# Shaping a minibinder against a thioesterase's helix and strand edge

A tyrosine projecting from a helix was the landmark of this site, lying beside a β-strand whose edge was open to pairing. The target was a bacterial acyl-CoA thioesterase of the YbgC/FadM family, and the binder was an 86-residue miniprotein.

Target sequence: MENRLAVKVYYEDTDALGVVYYANYLKYFERSRTELIAGMGKTVREWNEDGYNFVVVKMTIKFHQPGKLGDECEVRTKIVPGSDYKLKMHQRLYRGEQLLTEADVHIACLDEDLTIRELPEMLVVWDDD

Starting binder: SPLPDRPIADLSDAELQELIRQFFAELYRVVPRGPAADVIVPVEDRPRFLRALNEAMRQIKDYYGLEMTMFFDDDGNFVQRFRKIQ

Every structure and every effect on binding described here came from computation, with nothing measured in an experiment.

That tyrosine, target Tyr22, met Asn54 and Met57 from the binder's second helix. Binder residues 65 to 70, in its third strand, ran along target residues 59 to 63, held by backbone hydrogen bonds. The loop leading into this strand carried binder Tyr63 and Tyr64. Each candidate below was built on the running best and compared with it.

## The loop and its flanking helix and strand

The first candidate combined Tyr64Asp + Met68Phe + Met70Gln. Binder Tyr64 had rested against target Val19, Tyr25 and residues 63 to 66, with a hydrogen bond to Tyr25. Met68 had touched target Tyr22 and Phe63, and Met70 target Met59. The combination was predicted to weaken binding. Asp64 only grazed the target, Phe68 kept the methionine's partners, and Gln70 retained just its backbone bond. Placing polar groups at a largely nonpolar surface may have been costly, though no swap could be blamed individually.

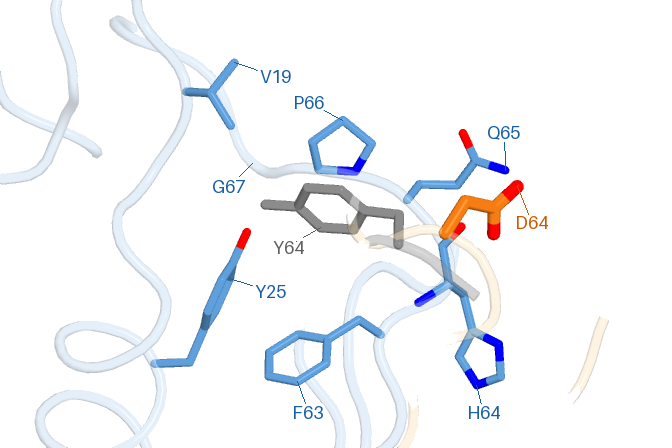
Tyr64Asp near target Val19, Tyr25 and Phe63 to Pro66, with the old side chain gray, the new one orange and target residues blue. Dashes in these pictures mark polar contacts in a single prediction; only those that persist from model to model count as bonds in the text.

Next came Asn54Glu + Tyr63Phe + Tyr64Ala. Binder Asn54 had touched target Tyr22, while Tyr63 had lain against target Tyr22 and Phe63 and hydrogen-bonded to the backbone of Val20 and Tyr22. Tyr64 had its broad footprint around target Tyr25. This set was predicted to strengthen binding and became the running best. Glu54 also reached target Ala23, and the new Phe63 gave up the hydroxyl's bonds but added target Tyr25 to its aromatic neighbours. Ala64 made little contact, so the large ring at 64 was dispensable in this setting. A better-seated ring at 63 was a plausible reason for the gain, but it was not isolated.

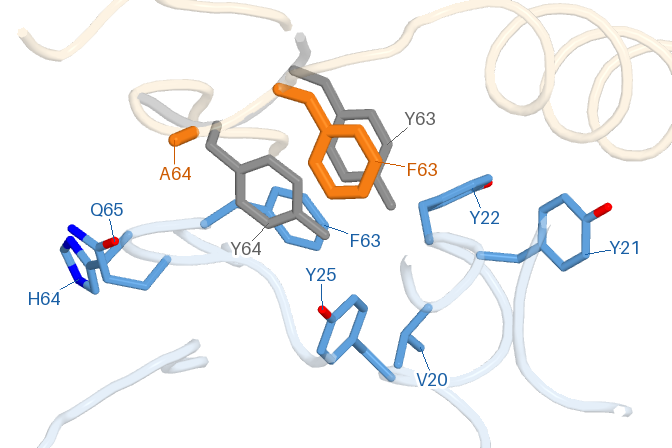
Tyr64Ala and Tyr63Phe beside target Val20 to Tyr22, Tyr25 and Phe63 to Gln65.

In Glu54Trp + Glu67Phe + Ile85Asn, the outgoing Glu54 had touched target Tyr22 and Ala23. Glu67 had lain against target Thr60 and formed a salt bridge with Lys62, which binder Ile85 also contacted. Predicted binding weakened sharply, and the binder could not be placed reliably. With no new contacts to read, crowding by tryptophan and the loss of partners for the lysine remained only possibilities.

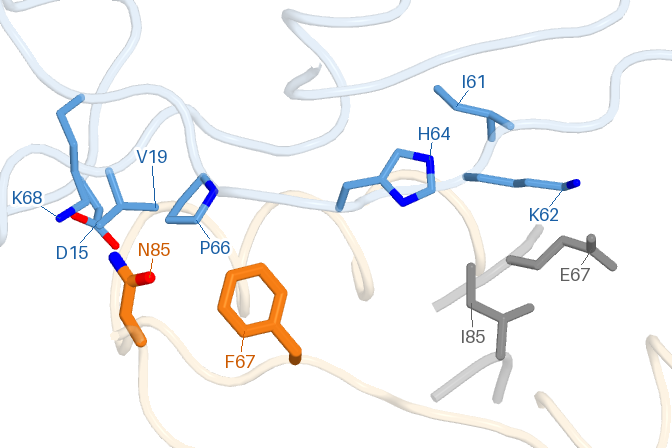
Glu67Phe and Ile85Asn overlaid on the earlier design's pose, near target Ile61, Lys62, His64 and Pro66.

Thr69Met altered a strand residue that had touched target Lys58 and Thr60 and hydrogen-bonded to the latter. The swap was predicted to weaken binding. Methionine kept both neighbours but could not supply the hydroxyl's bond. Threonine's branched side chain also favors β-strands, so both properties may have mattered.

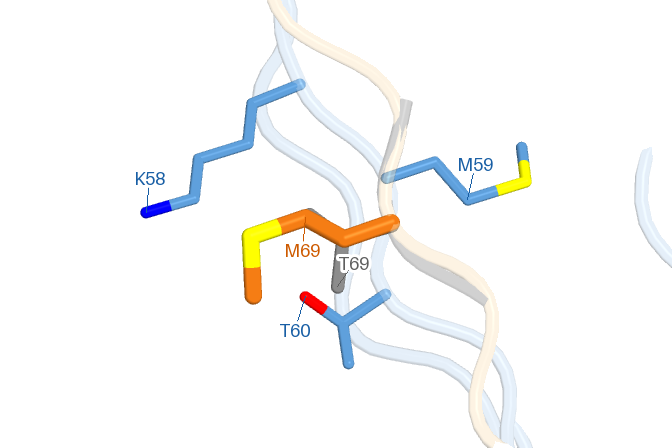
Thr69Met opposite target Lys58, Met59 and Thr60.

Phe63Pro replaced the binder ring that sat among target Tyr22, Tyr25 and Phe63. Here too, binding was predicted to weaken. Proline reached only target Phe63, leaving both tyrosines behind. This lone swap suggested that the aromatic cluster needed a side chain large enough to span it, although proline's backbone restrictions could also have contributed.

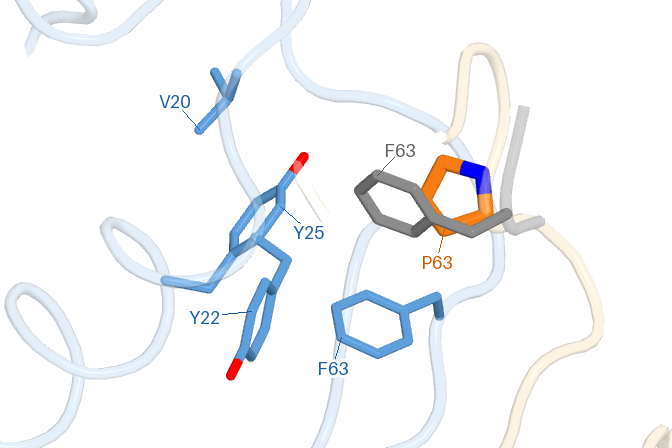
Phe63Pro among target Val20, Tyr22, Tyr25 and Phe63.

Glu54Asp + Phe63Ala + Leu66Pro changed the helix contact with target Tyr22 and Ala23, the ring in the aromatic cluster, and a leucine that both touched target Phe63 and shared a backbone hydrogen bond with it. The candidate was predicted to weaken binding greatly, and no trustworthy pose emerged. Aspartate shortens the reach, alanine removes the ring, and proline lacks the amide hydrogen used in strand pairing. Any of these could have contributed.

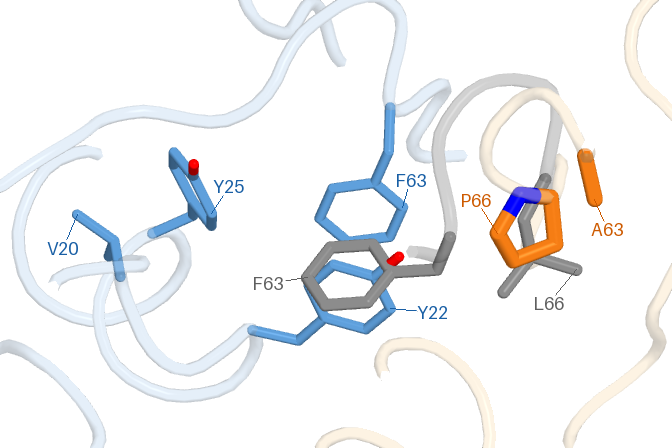
Leu66Pro and Phe63Ala with target Val20, Tyr22, Tyr25 and Phe63.

Ala64Val enlarged a loop residue that had just brushed target Phe63 and His64. Predicted binding was essentially unchanged, and the running best stayed. Valine settled against target His64, while binder Leu53 lost touch with target Tyr22. The gain and loss may have offset each other.

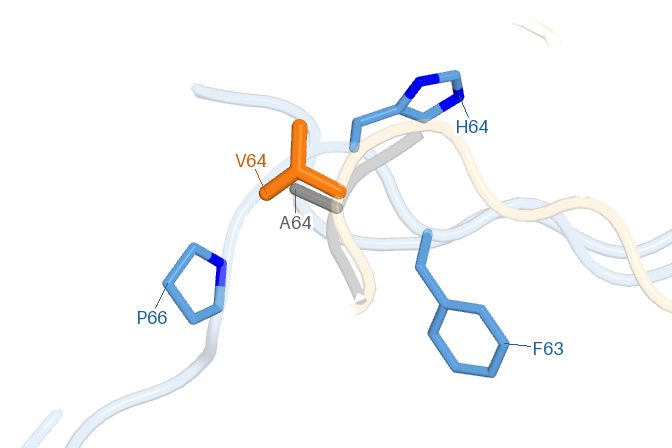
Ala64Val next to target Phe63, His64 and Pro66.

## The far end of the paired strand

Met70Phe changed a residue that had contacted only target Met59, through both its side chain and a backbone hydrogen bond. It was predicted to strengthen binding and was carried forward. Phenylalanine preserved these interactions and extended to target Val56 and Lys58. A broad, rigid ring probably covered this surface better than a flexible methionine, since even lysine offers a hydrocarbon stem to lean against.

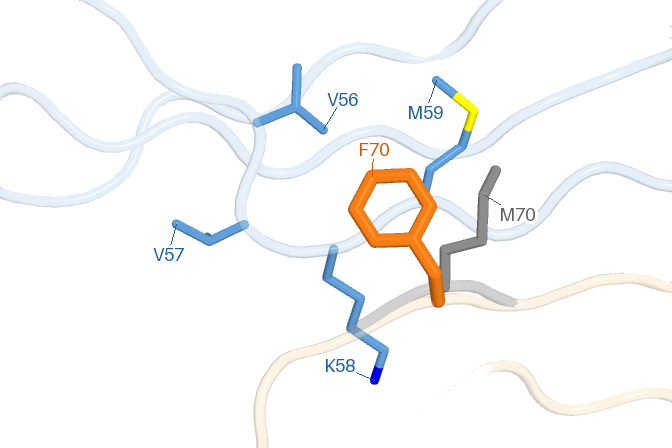
Met70Phe alongside target Val56, Val57, Lys58 and Met59.

## The binder's body and its helix contact

Ala9Glu + Ala52Lys + Phe82Ile involved a loop, the second helix and the fourth strand, at positions with no lasting target contact. The set was predicted to weaken binding by a large margin. The new residues made no steady contact either, yet the interface shifted. Binder Glu54 left target Ala23 and hydrogen-bonded to Tyr21, binder Phe63 lost target Tyr25, and Phe70 traded target Val56 for Ile61. Altered packing within the binder may have repositioned its binding face.

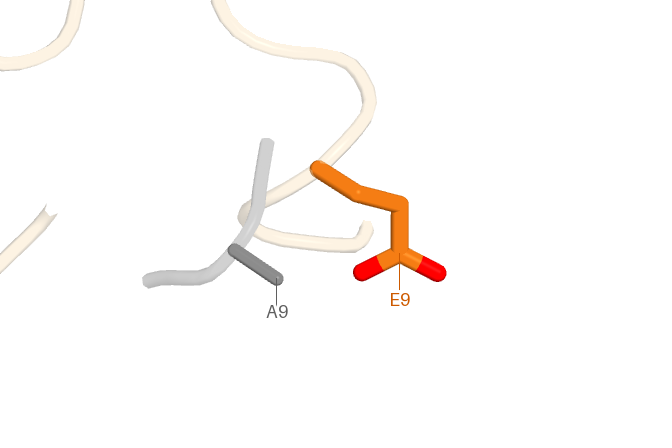
Ala9Glu, with no target residue close enough to draw.

Glu54Leu acted alone on the helix residue that, in the running best, touched target Ala23. The prediction was for much weaker binding, without a dependable pose. Asparagine and glutamate had both been accommodated here, whereas candidates carrying leucine, tryptophan or aspartate had not. A polar side chain of suitable shape may be needed, but only leucine was tested alone, and the contacts did not explain so large an effect.

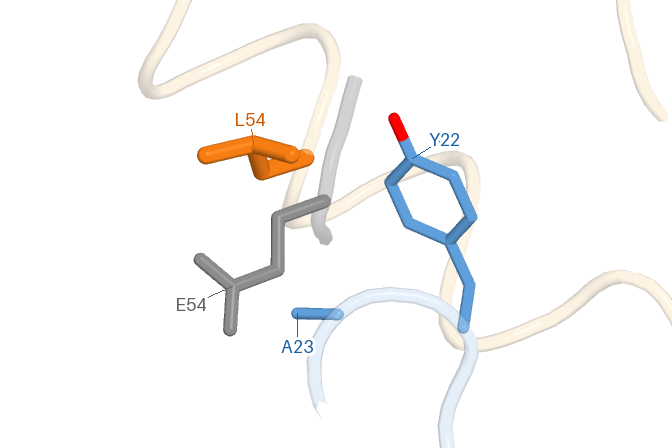
Glu54Leu overlaid on the earlier design's pose, beside target Tyr22 and Ala23.

Gln22Glu + Gln80Ala replaced glutamines in the binder's first helix and fourth strand, neither in steady contact with the target. The pair was predicted to weaken binding. Both positions stayed off the interface, but binder Phe70 lost side-chain contact with target Val56 and Met59, and Phe72 lost its contact with Val57. Binder Glu54 and Leu66 gained target Tyr22 and Phe63, respectively. The far end of the strand seemed to have loosened indirectly.

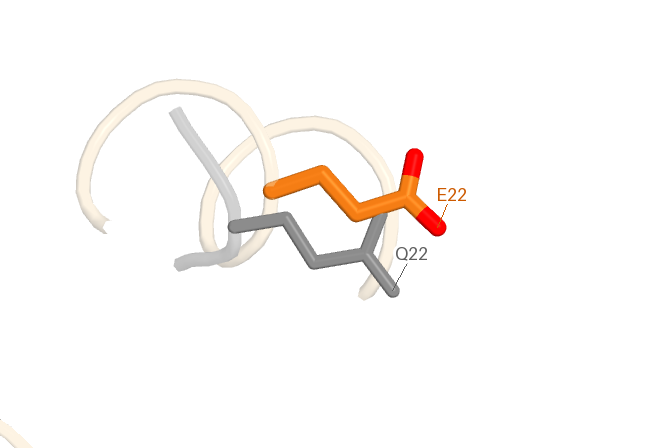
Gln22Glu on the binder, with no target residue within drawing range.

Leu27Glu + Ala36Val likewise changed positions without persistent target contacts, one in a loop and one in the second strand. This pair was predicted to strengthen binding greatly and became the running best. Neither new residue engaged the target. Binder Phe70 gained target Val57 and Ile85 gained target His64, while the salt bridge from Glu67 to target Lys62 disappeared, so that bridge was not essential here. Valine suits strands and may have steadied the fold, but the swaps were not separated, and the contact changes hardly accounted for the size of the gain.

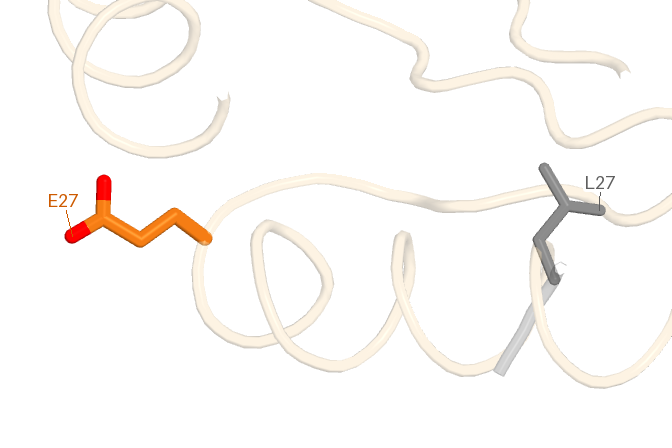
Leu27Glu with the earlier binder overlaid on the candidate's pose, and no target residue near enough to show.

## Along the strand and around the aromatic cluster

In Leu66Gln + Phe72Tyr, binder Leu66 had shared a backbone bond with target Phe63, and Phe72 had touched target Val57. No real change in binding was predicted, and the swaps were not kept. Both interactions survived. Glutamine offers the same backbone groups as leucine, and tyrosine keeps the ring, which probably explained the tolerance.

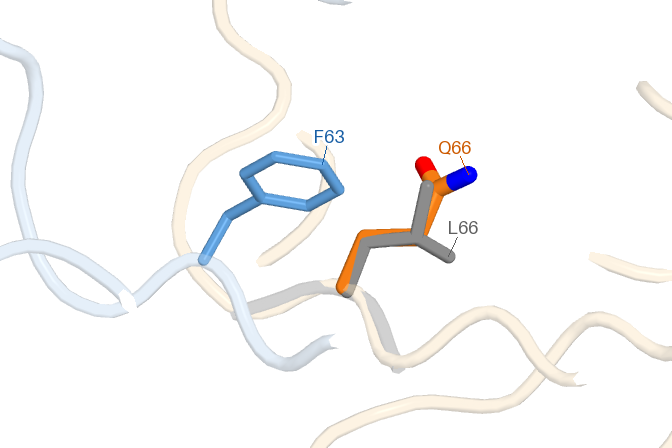
Leu66Gln beside target Phe63.

Arg58Tyr + Phe72Ile replaced a helix arginine that lay against and hydrogen-bonded to target Tyr21, together with the ring at target Val57. Predicted binding stayed about level, so the running best stood. Tyr58 still touched target Tyr21, without the hydrogen bond. Ile72 only skimmed Val57, which Phe70 also lost. These peripheral interactions appeared to be negotiable.

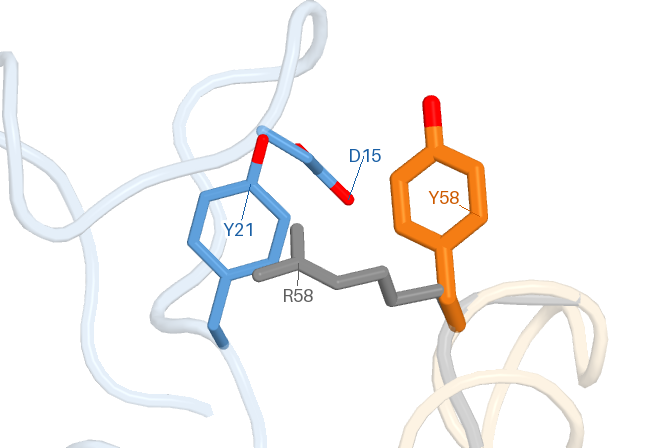
Arg58Tyr near target Asp15 and Tyr21.

Phe63Asp + Ala64Leu + Met68Leu changed the binder ring in the aromatic cluster, the alanine that lightly touched target residues 63 to 66, and the methionine against target Tyr22 and Phe63. The set was predicted to weaken binding severely. Leu68 kept its predecessor's contacts and Leu64 met target His64 and Gln65, but Asp63 lost both target tyrosines, and Phe70 lost target Val57. A short, charged group among aromatic rings was the likeliest cause, consistent with the reach lost by proline.

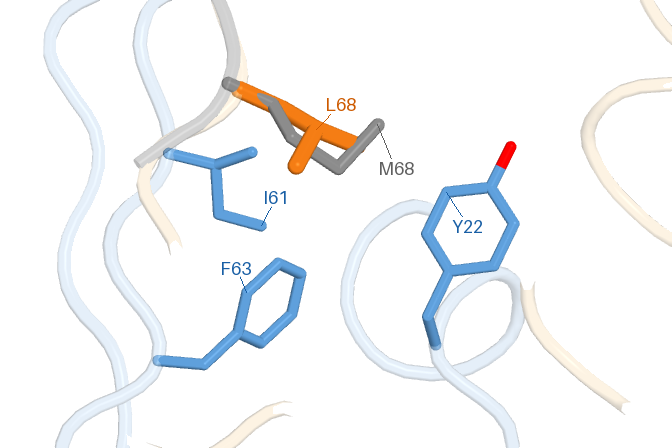
Met68Leu with target Tyr22, Ile61 and Phe63.

Ala64Val returned on the newer running best, where alanine made glancing contact with target Phe63 through Pro66. Once again, predicted binding hardly moved, and alanine stayed. Valine rested against target His64, Gln65 and Pro66, suggesting that added contact at this rim was worth little.

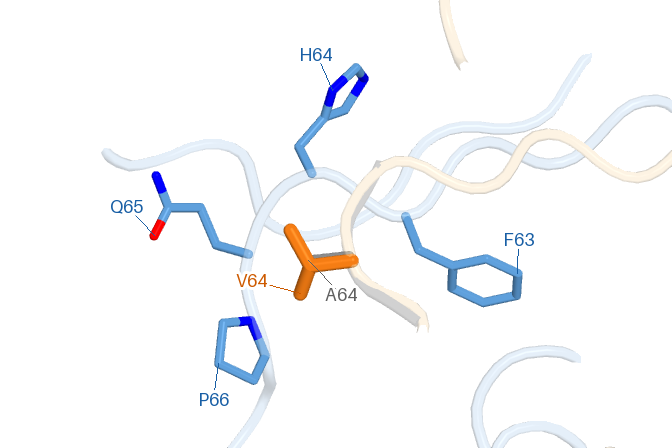
Ala64Val facing target Phe63, His64, Gln65 and Pro66.

Phe63Gln + Ala64Gly + Leu66Asp altered the binder ring touching target Tyr22, Tyr25 and Phe63, its lightly engaged neighbour, and the leucine paired with the backbone of target Phe63. Binding was predicted to weaken greatly. Gln63 held no steady contact, Gly64 hardly reached the target, and Phe70 lost target Val57. Asp66 kept the backbone bond and touched target Phe63. The vacated aromatic cluster was again the leading suspect, though glycine's flexibility and aspartate's charge may have added to the loss.

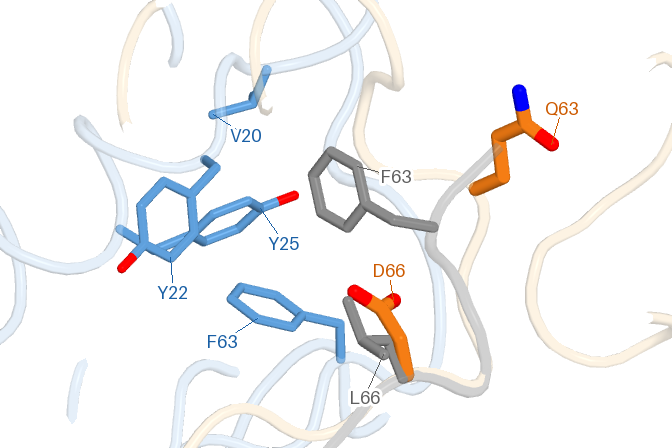
Phe63Gln and Leu66Asp near target Val20, Tyr22, Tyr25 and Phe63.

## The whole interface

The best design overall carried Leu27Glu + Ala36Val + Asn54Glu + Tyr63Phe + Tyr64Ala + Met70Phe. It was predicted to bind far more strongly than the starting binder, with a confidently modelled interface.

Final binder: SPLPDRPIADLSDAELQELIRQFFAEEYRVVPRGPVADVIVPVEDRPRFLRALEEAMRQIKDFAGLEMTFFFDDDGNFVQRFRKIQ

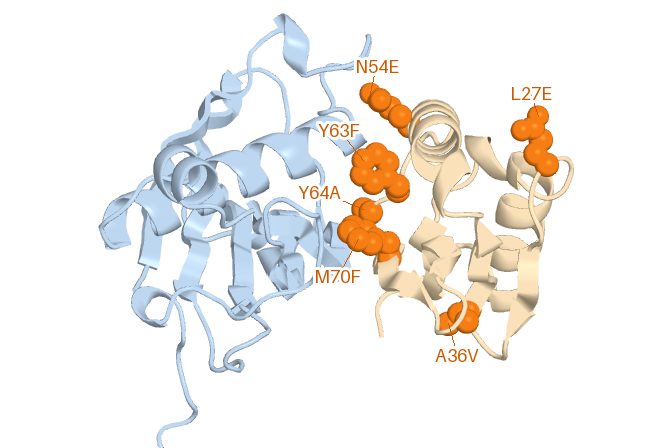
The final complex, with the target pale blue, the binder pale orange and side chains that differ from the start shown as orange spheres.

The predictions favored a binder that paired with the target's strand from Met59 to Phe63 while covering the aromatic cluster of target Tyr22, Tyr25 and Phe63. The cluster preferred an aromatic ring at binder position 63, with nonpolar Leu53, Met57 and Met68 also surrounding target Tyr22. Along the strand, the predictions favored threonine at binder 69 for its hydrogen bond to target Thr60, and phenylalanine at 70 to cover target Val56 to Met59. Glutamate was the favored residue at binder 54, beside target Ala23. Binder position 64 needed no more than alanine, and 58, 66 and 72 accepted some variation.

The choices to avoid, according to the predictions, were small or nonaromatic polar residues at binder 63, leucine at 54, loss of the hydroxyl at 69 and, less certainly, proline in the paired strand. Swaps away from the interface also needed care, since they were predicted to produce both a large gain and a large loss in binding.